Student: Our target is an SDR family NAD(P)-dependent oxidoreductase from Enterobacterales, and the binder is an antibody Fv, a heavy and a light variable domain. How does the starting design sit on the target? Here are the sequences, each chain numbered sequentially from its first residue.
Target: MILSAFSLEGKVAVVTGCDTGLGQGMALGLAQAGCDIVGINIVEPTETIEQVTALGRRFLSLTADLRKIDGIPELLDRAVAEFGHIDILVNNAGLIRR
Starting heavy and light chains: VH: QVQLVQSGAEVKKPGSSVKVSCKASGGTFSGRSISWVRQAPGQGLEWMGWIFLSSGLSNYAQKFQGRVIITADESSNTAYMELNSLKSEDTAVYYCAKLNSYEKRNDIALLLPYSRIWGQGTMVTVSS VL: DIVLTQTPLSLPVSLGDQASISCRSSQSVVNSFGTSTLHWYLQKPGQSPKLLIYKVSDRASGVPDRFSGSGSGTDFTLKISRVEAEDLGVYFCSQAIVKPTITFGAGTKLELK

Predicted starting complex, target first:
């Protein structure tokens, strides 16, 4: 039962910039731990979607220009409307743009 | 178009291992998932597992858990299936196939897996 | 585990005949979108399997309209309105609804009388 105590089963994670690289890795790791994923990306992250859904998790794909952060609250509202909650937020887009 | 090209036929003794390769070539680079399916002579299809080439993320059918190792080399666009502790009942044609599709509704994606592209198959014969 | 039962296991035909192949699942194959995740493959003699129909009734690219799929719940049917020589081979149904595992039916061999 100790392994179940580290599970994120049923949690919802928002990951920005998860189409490749570190963001993709974080989204996949969270999905392996039991999270449904909300991805916020400039383009649809087809590879990440394929892998998260192959793990049996749902993926909400929100397309947004991450340089225009004014719209982020509306995107989070959309995620809450879909899942009822958000448990984890990974703002990876700022880390990659350097 | 995209092709999956597998390594050649192998003859193996019981108790040994086999490692079959599957290389994706031609077409766009976006198709990065590989599934493994085997077919014993005169029998049906049996799914073994899948891997995503870019992440190395894999999943195995319960029957093969502990005996199969599926790996990938993203730089060469190649997946490998290694089956250990071979028995005569492991004699089969081993196929790789490009796995994946998802269905999207209202921006939410769910798994809808089927395989459109299959390798030519690799015959593995296990005999004394 | 979901079991897919195909009938018949062997279907002898003459060219030009209609053919009908059944696939029954031990449980519903409907996902949370309401989509039945039941697919059909054809394996011609000496060849790898090829996708024929996905999502019960959608023909894969290049598949002629003499092939049709139907069904709901647990009972599914593949029909060939007029069998041609290139249609001979083994037909498999497939699903992957529970815990991203894939299962296949045992196959139906379509062969000449």

Tutor: Both the structures and the rankings here are a model's computed estimates, based on how it scores the interface; nothing has been measured. In the starting pose, the heavy chain does most of the work. Its H1 and H2 loops lie along a target helix carrying E47, E50, Q51 and A54. R32 in H1 pairs its charge with E47, while F52, S55 and L57 in H2 meet the helix and its end. The long H3 loop reaches from E44 to the strand residues F59 and S61, where D107 and A109 make backbone-to-backbone hydrogen bonds. The light chain adds little beyond P100 against A54.

Student: The first mutant swaps heavy Y to T at position 102, in H3. The tyrosine packs against target I49 and E50. What happens?

Tutor: It ranks worse than the starting design, which stays the running best. T102 still touches E50 and picks up T53, but loses I49. Elsewhere R32 gains a salt bridge with E50, and K104 loses its packing on E44. A likely reason is that threonine is much smaller than tyrosine and has no aromatic ring to cover I49.

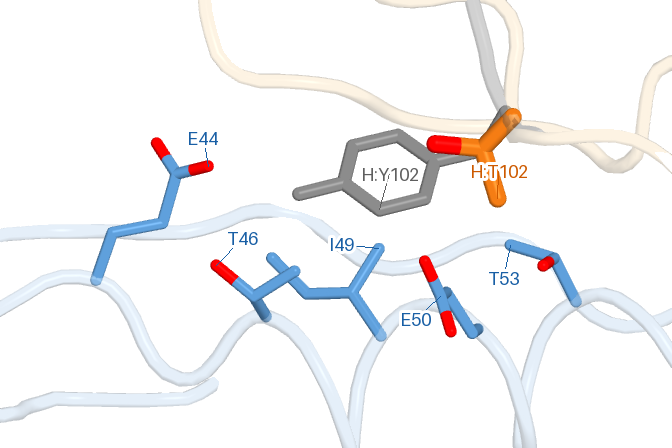
Close-up of heavy Y102T with target residues E44, T46, I49, E50 and T53; the old side chain is gray, the new one orange and the target's residues blue. The close-ups each come from a single predicted structure, whose polar contacts are dashed; the description keeps to bonds found in a majority of the models.

Student: Next come two H2 swaps together: heavy F to W at position 52 and L to P at position 57. F52 packs on target E50, Q51 and A54, and L57 on Q32 and L55.

Tutor: Computed binding goes down by a large margin, and the running best is unchanged. The model can't place this mutant reliably, so there are no new contacts to interpret. Perhaps the bulkier tryptophan fits poorly, or proline disturbs the loop; the pair can't tell us which.

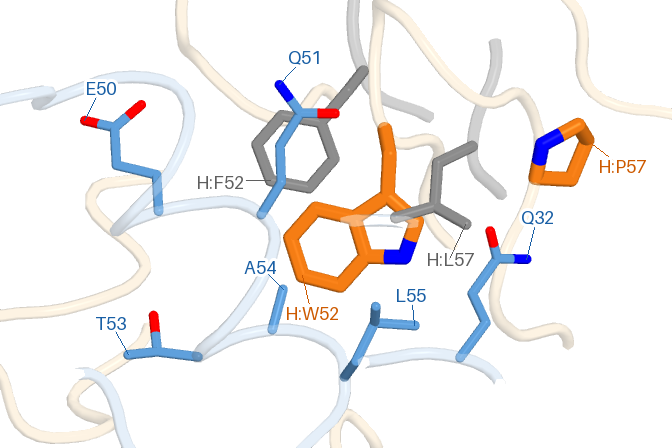
Close-up of heavy F52W and L57P, with the mutant laid onto the earlier design's pose, beside target residues Q32, E50, Q51, T53, A54 and L55.

Student: What about heavy W to L at position 50, in H2, with A to Y at position 109, in H3? W50 packs on target A54, and A109 shares a backbone hydrogen bond with F59.

Tutor: This mutant ranks far worse, so the starting design is kept. Again the pose is too uncertain to read. Tyrosine is far larger than alanine, and crowding beside the strand is a plausible cause, though the swap at 50 came along with it.

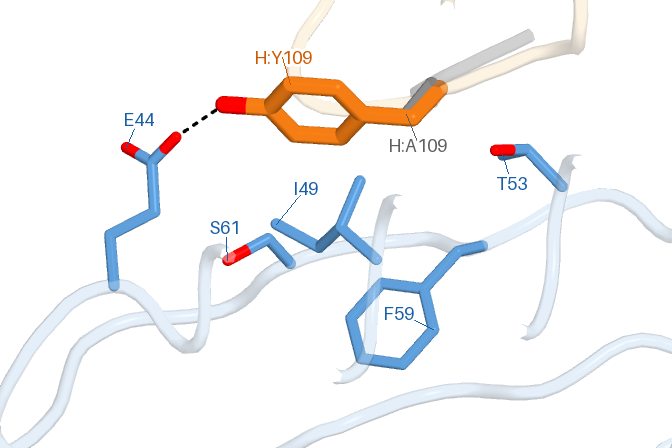
Close-up of heavy A109Y with target residues E44, I49, T53, F59 and S61.

Student: Now heavy F to H at position 52 and S to N at position 55, both in H2. The phenylalanine covers E50, Q51 and A54, and the serine hydrogen-bonds to Q51.

Tutor: The pair is predicted to impair binding badly, and the running best stands. N55 keeps the hydrogen bond to Q51 and even packs on it. H52 still reaches E50 and Q51 but loses A54, and L57 lets go of Q32. Histidine is more polar than phenylalanine, which probably suits the spot beside A54 less well, but the two swaps aren't separated.

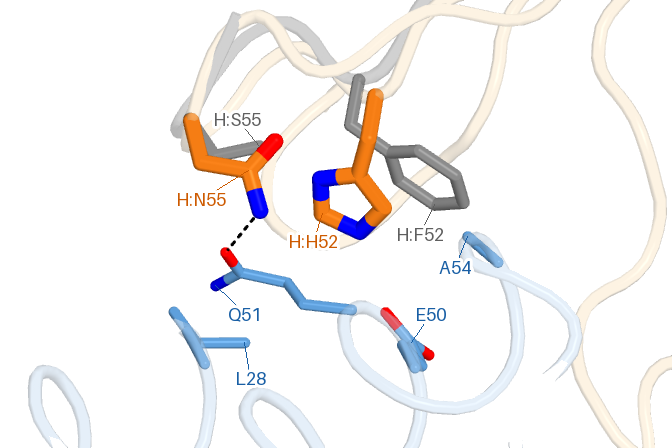
Close-up of heavy F52H and S55N, with the old binder laid onto the new pose, beside target residues L28, E50, Q51 and A54.

Student: Suppose position 52 goes from F to I instead, alongside heavy D to T at position 107 in H3. D107 makes a backbone-to-backbone hydrogen bond with target S61.

Tutor: Far worse again in the ranking, with nothing carried forward. There's no dependable pose, so we can't say whether the bond to S61 survives. Isoleucine is greasy but lacks the ring, and threonine drops aspartate's charge; either could matter.

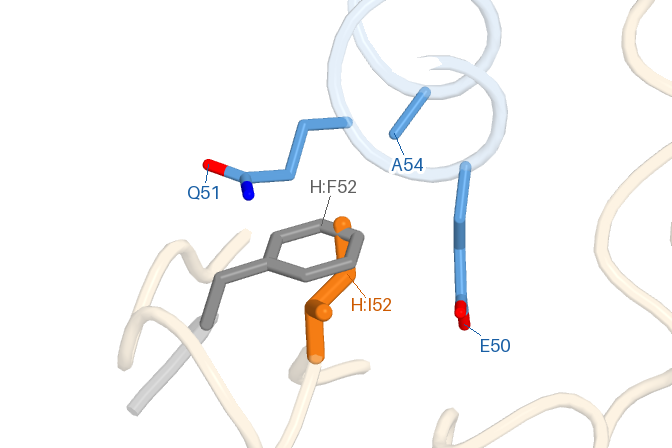
Close-up of heavy F52I with target residues E50, Q51 and A54.

Student: The next mutant pairs heavy R to F at position 32, in H1, with S to G at position 55. R32 packs on target E47 and forms a salt bridge with it; S55 hydrogen-bonds to Q51.

Tutor: Computed binding drops sharply, and the running best remains the starting design. The model is unsure of the new arrangement. Still, phenylalanine can't replace a positive charge facing glutamate, and glycine has no side chain to bond with Q51, so both losses may contribute.

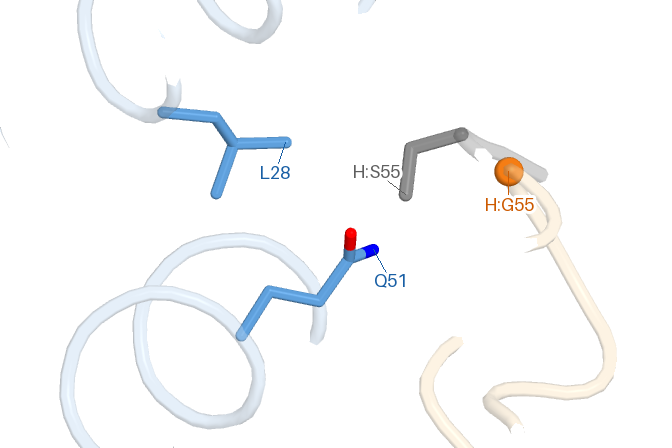
Close-up of heavy S55G with target residues L28 and Q51.

Student: Here's a single swap: heavy W to D at position 50. The tryptophan rests on A54.

Tutor: It ranks about level with the running best, so it isn't adopted. D50 has no lasting contact with the target, while light K99 now packs on G56. The tryptophan's contact with A54 therefore seems to be worth little in the model.

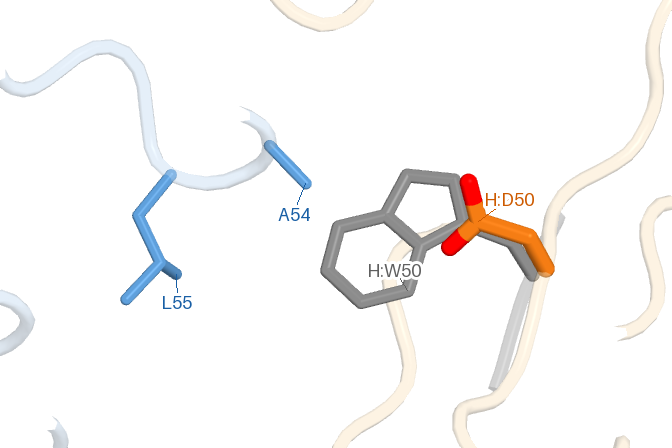
Close-up of heavy W50D with target residues A54 and L55.

Student: And heavy F to L at position 52 with S to D at position 54? F52 has its three helix contacts, while S54 only grazes target E47 and Q51.

Tutor: The prediction hardly moves, and the starting design is retained. L52 keeps E50, Q51 and A54, which fits the idea that a greasy side chain is suitable here. D54 puts a negative charge near E47 and E50, usually unfavorable, yet the pair shows no net penalty. L57 also loses Q32.

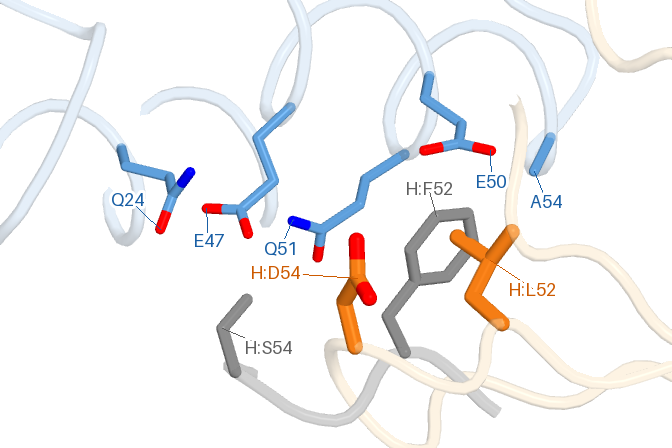
Close-up of heavy F52L and S54D with target residues Q24, E47, E50, Q51 and A54.

Student: Two H3 swaps next: heavy N to W at position 100 and L to F at position 111. N100 is only loosely near target E50, and L111 packs on T53.

Tutor: This one ranks better and becomes the running best, so W100 and F111 are carried forward. F111 touches A54 as well as T53, in keeping with its larger, aromatic side chain. W100 has no steady contact, and L57 gives up Q32. The contacts point toward F111, but the swaps weren't tested apart.

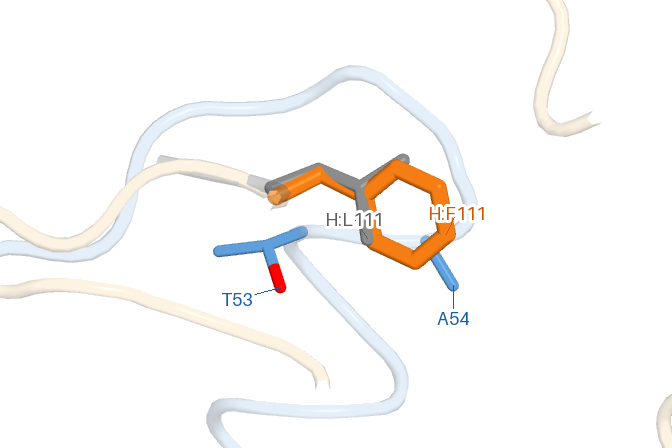
Close-up of heavy L111F with target residues T53 and A54.

Student: From that design, take heavy K to R at position 104, in H3. The lysine packs on target E44 and forms a salt bridge with it.

Tutor: The mutant ranks worse, so K104 stays. R104 keeps the salt bridge but not the packing, while L110 gains contact with R58. Since the positive charge is preserved, charge alone can't explain the drop; arginine's different size and shape may be less suitable.

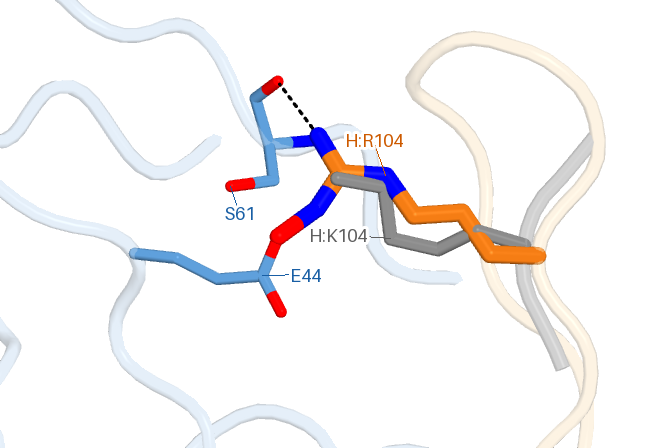
Close-up of heavy K104R with target residues E44 and S61.

Student: Then heavy Y to H at position 102 with A to P at position 109. In the running best, Y102 hydrogen-bonds to E44 and packs on T46, I49 and E50; A109 still has its backbone bond with F59.

Tutor: Predicted binding falls a long way, and the running best holds. No trustworthy pose comes out. Proline has one fewer backbone hydrogen-bonding group than alanine, a plausible problem beside F59, and histidine is smaller than tyrosine. Their shares can't be divided.

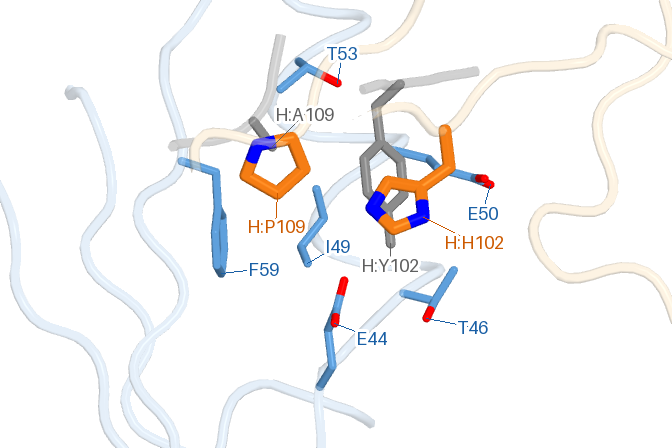
Close-up of heavy Y102H and A109P with target residues E44, T46, I49, E50, T53 and F59.

Student: Back in H2, how about heavy S to Q at position 55 and L to H at position 57? S55 bonds to Q51, and L57 now packs on Q51 and L55.

Tutor: It's far worse by the model's ranking, and neither swap is kept. Q55 trades its bond to Q51 for one to Q24, and packs on L28 and Q51. H57 only brushes Q32 and L55. Swapping greasy leucine for polar histidine beside L55 is a likely cost, though Q55 may share the blame.

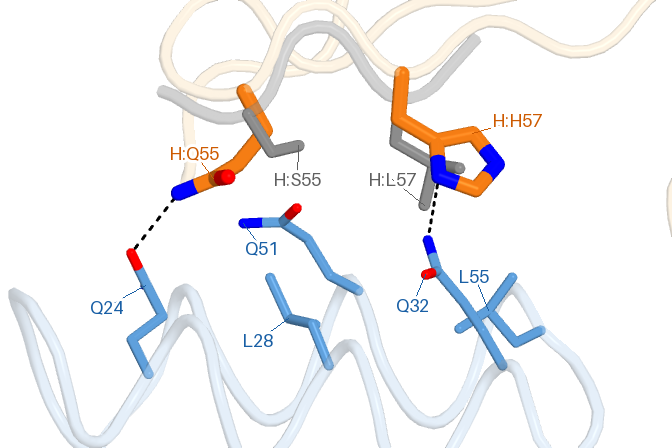
Close-up of heavy S55Q and L57H with target residues Q24, L28, Q32, Q51 and L55.

Student: The following mutant has heavy W to P at position 50 and F to H at position 52. W50 packs on A54; F52 covers E50, Q51 and A54.

Tutor: This pair is predicted to impair binding severely, leaving the running best in place. P50 makes no steady contact, H52 keeps only Q51, and S55 loses its hydrogen bond to Q51. As before, polar histidine goes with a lost A54 contact, but P50 may also disturb the loop.

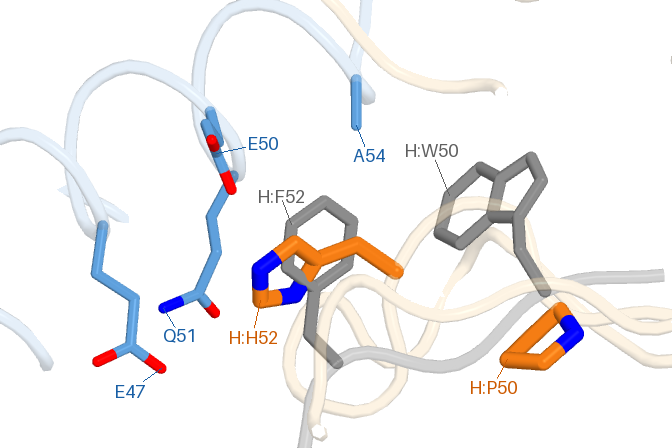
Close-up of heavy W50P and F52H with target residues E47, E50, Q51 and A54.

Student: Now heavy S to T at position 55 and I to L at position 108, in H3. S55 hydrogen-bonds to Q51, and I108 packs on target L60 and E82.

Tutor: Computed binding goes up, and this becomes the running best, with T55 and L108 kept. T55 holds the bond to Q51 and packs on it too, perhaps thanks to its extra methyl group. L108 touches the same residues as before, and L110 gains R58. The credit belongs to the pair.

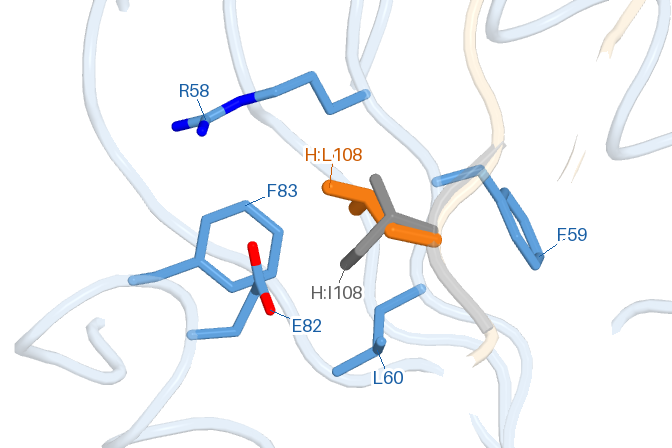
Close-up of heavy I108L with target residues R58, F59, L60, E82 and F83.

Student: Next, heavy D to P at position 107 and, in the light chain's L3 loop, K to F at position 99. D107 has the backbone bond with S61; light K99 has no steady contact.

Tutor: The ranking is far worse, and the running best is unchanged. The pose isn't reliable enough to read. Proline's reduced capacity for backbone hydrogen bonding is the likelier trouble, given where D107 sits, but light F99 can't be ruled out.

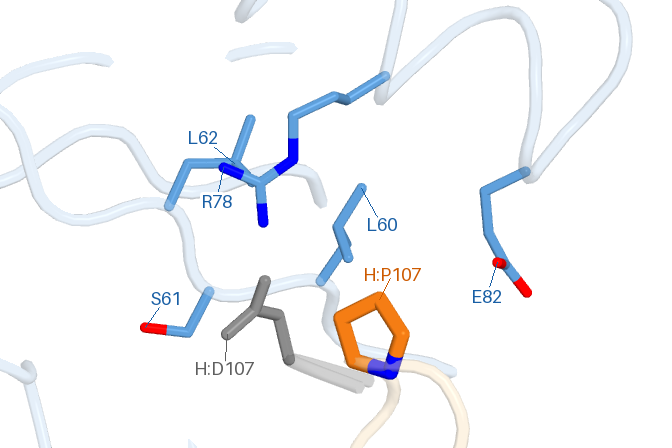
Close-up of heavy D107P with target residues L60, S61, L62, R78 and E82.

Student: What if heavy K becomes T at position 104 and L becomes N at position 108? K104 pairs with E44, and L108 packs on L60 and E82.

Tutor: The mutant ranks worse and is set aside. T104 has no steady contact. N108 hydrogen-bonds to R58 and E82 but no longer packs on L60. D107 gains a salt bridge with R78, while L110 loses R58. Losing the positive charge opposite E44 probably hurts, as may placing a polar group by L60.

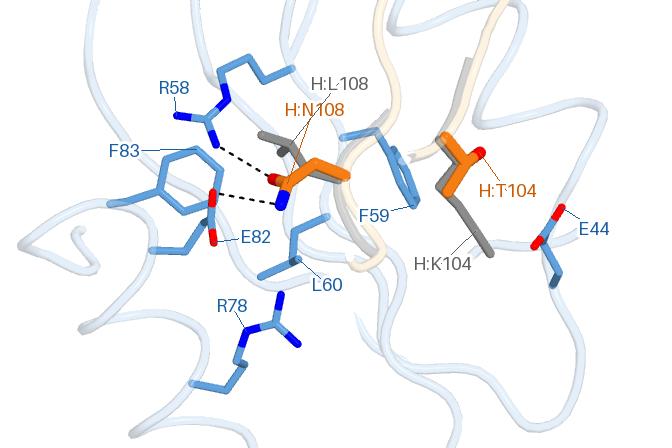
Close-up of heavy L108N and K104T with target residues E44, R58, F59, L60, R78, E82 and F83.

Student: One swap in H3: heavy W to M at position 100. That tryptophan has no steady target contact.

Tutor: It ranks better, so M100 joins the running best. Methionine makes no steady contact either, so the contacts don't explain the gain.

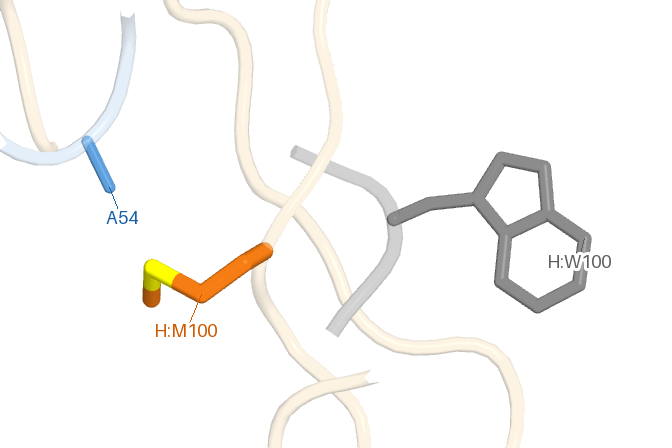
Close-up of heavy W100M, with the old binder laid onto the new pose, beside target residue A54.

Student: And heavy G to R at position 31, in H1, with light V to P at position 98, in L3? G31's backbone hydrogen-bonds to E47, and light V98 packs on G56.

Tutor: There's no real change in the ranking, and the running best is kept. R31 loses the bond to E47 and only skims E50; light P98 has no steady contact. The model seems to tolerate losing both contacts, at least together.

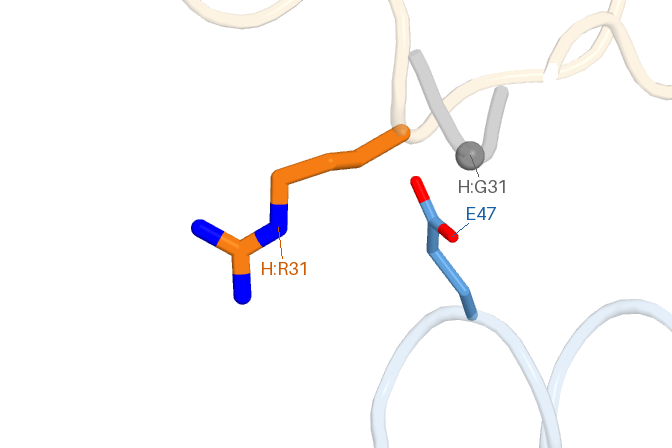
Close-up of heavy G31R with target residue E47.

Student: So which design is the overall best?

Tutor: The one with heavy M100, F111, T55 and L108. It ranks far better than the start, with a confidently predicted interface, though whether it really binds is unknown.
Final heavy and light chains: VH: QVQLVQSGAEVKKPGSSVKVSCKASGGTFSGRSISWVRQAPGQGLEWMGWIFLSTGLSNYAQKFQGRVIITADESSNTAYMELNSLKSEDTAVYYCAKLMSYEKRNDLALFLPYSRIWGQGTMVTVSS VL: DIVLTQTPLSLPVSLGDQASISCRSSQSVVNSFGTSTLHWYLQKPGQSPKLLIYKVSDRASGVPDRFSGSGSGTDFTLKISRVEAEDLGVYFCSQAIVKPTITFGAGTKLELK

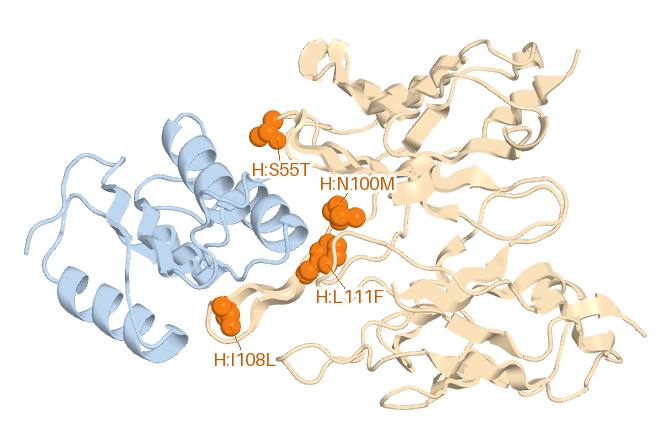
The whole final complex, target pale blue and binder pale orange, with the side chains that differ from the start as orange spheres.

Student: What does this target want from a binder?

Tutor: The predictions favor a heavy chain that matches each part of the surface. Near glutamates E44, E47 and E50, they favor positive charge: K104 is best left as lysine, since arginine alone ranks worse, and R32 looks valuable, though its only replacement came with another swap.

Against the helix, position 52 wants a greasy side chain that reaches A54. Phenylalanine and leucine both serve, while histidine fares badly in two pairs. Position 55 suits a small hydroxyl residue facing Q51, with threonine part of a favorable pair. Leucine at 57 looks worth keeping, and tyrosine at 102 beats threonine in a clean test. Phenylalanine at 111 is promising, but was never isolated.

Along the strands, D107 and A109 hold backbone bonds to S61 and F59. Avoid proline at either and bulk at 109, with the caution that every test there was a double swap. Position 108 favors a greasy residue by L60.

Finally, contacts aren't everything: W50 can become aspartate with little predicted change, and M100 helps without touching the target.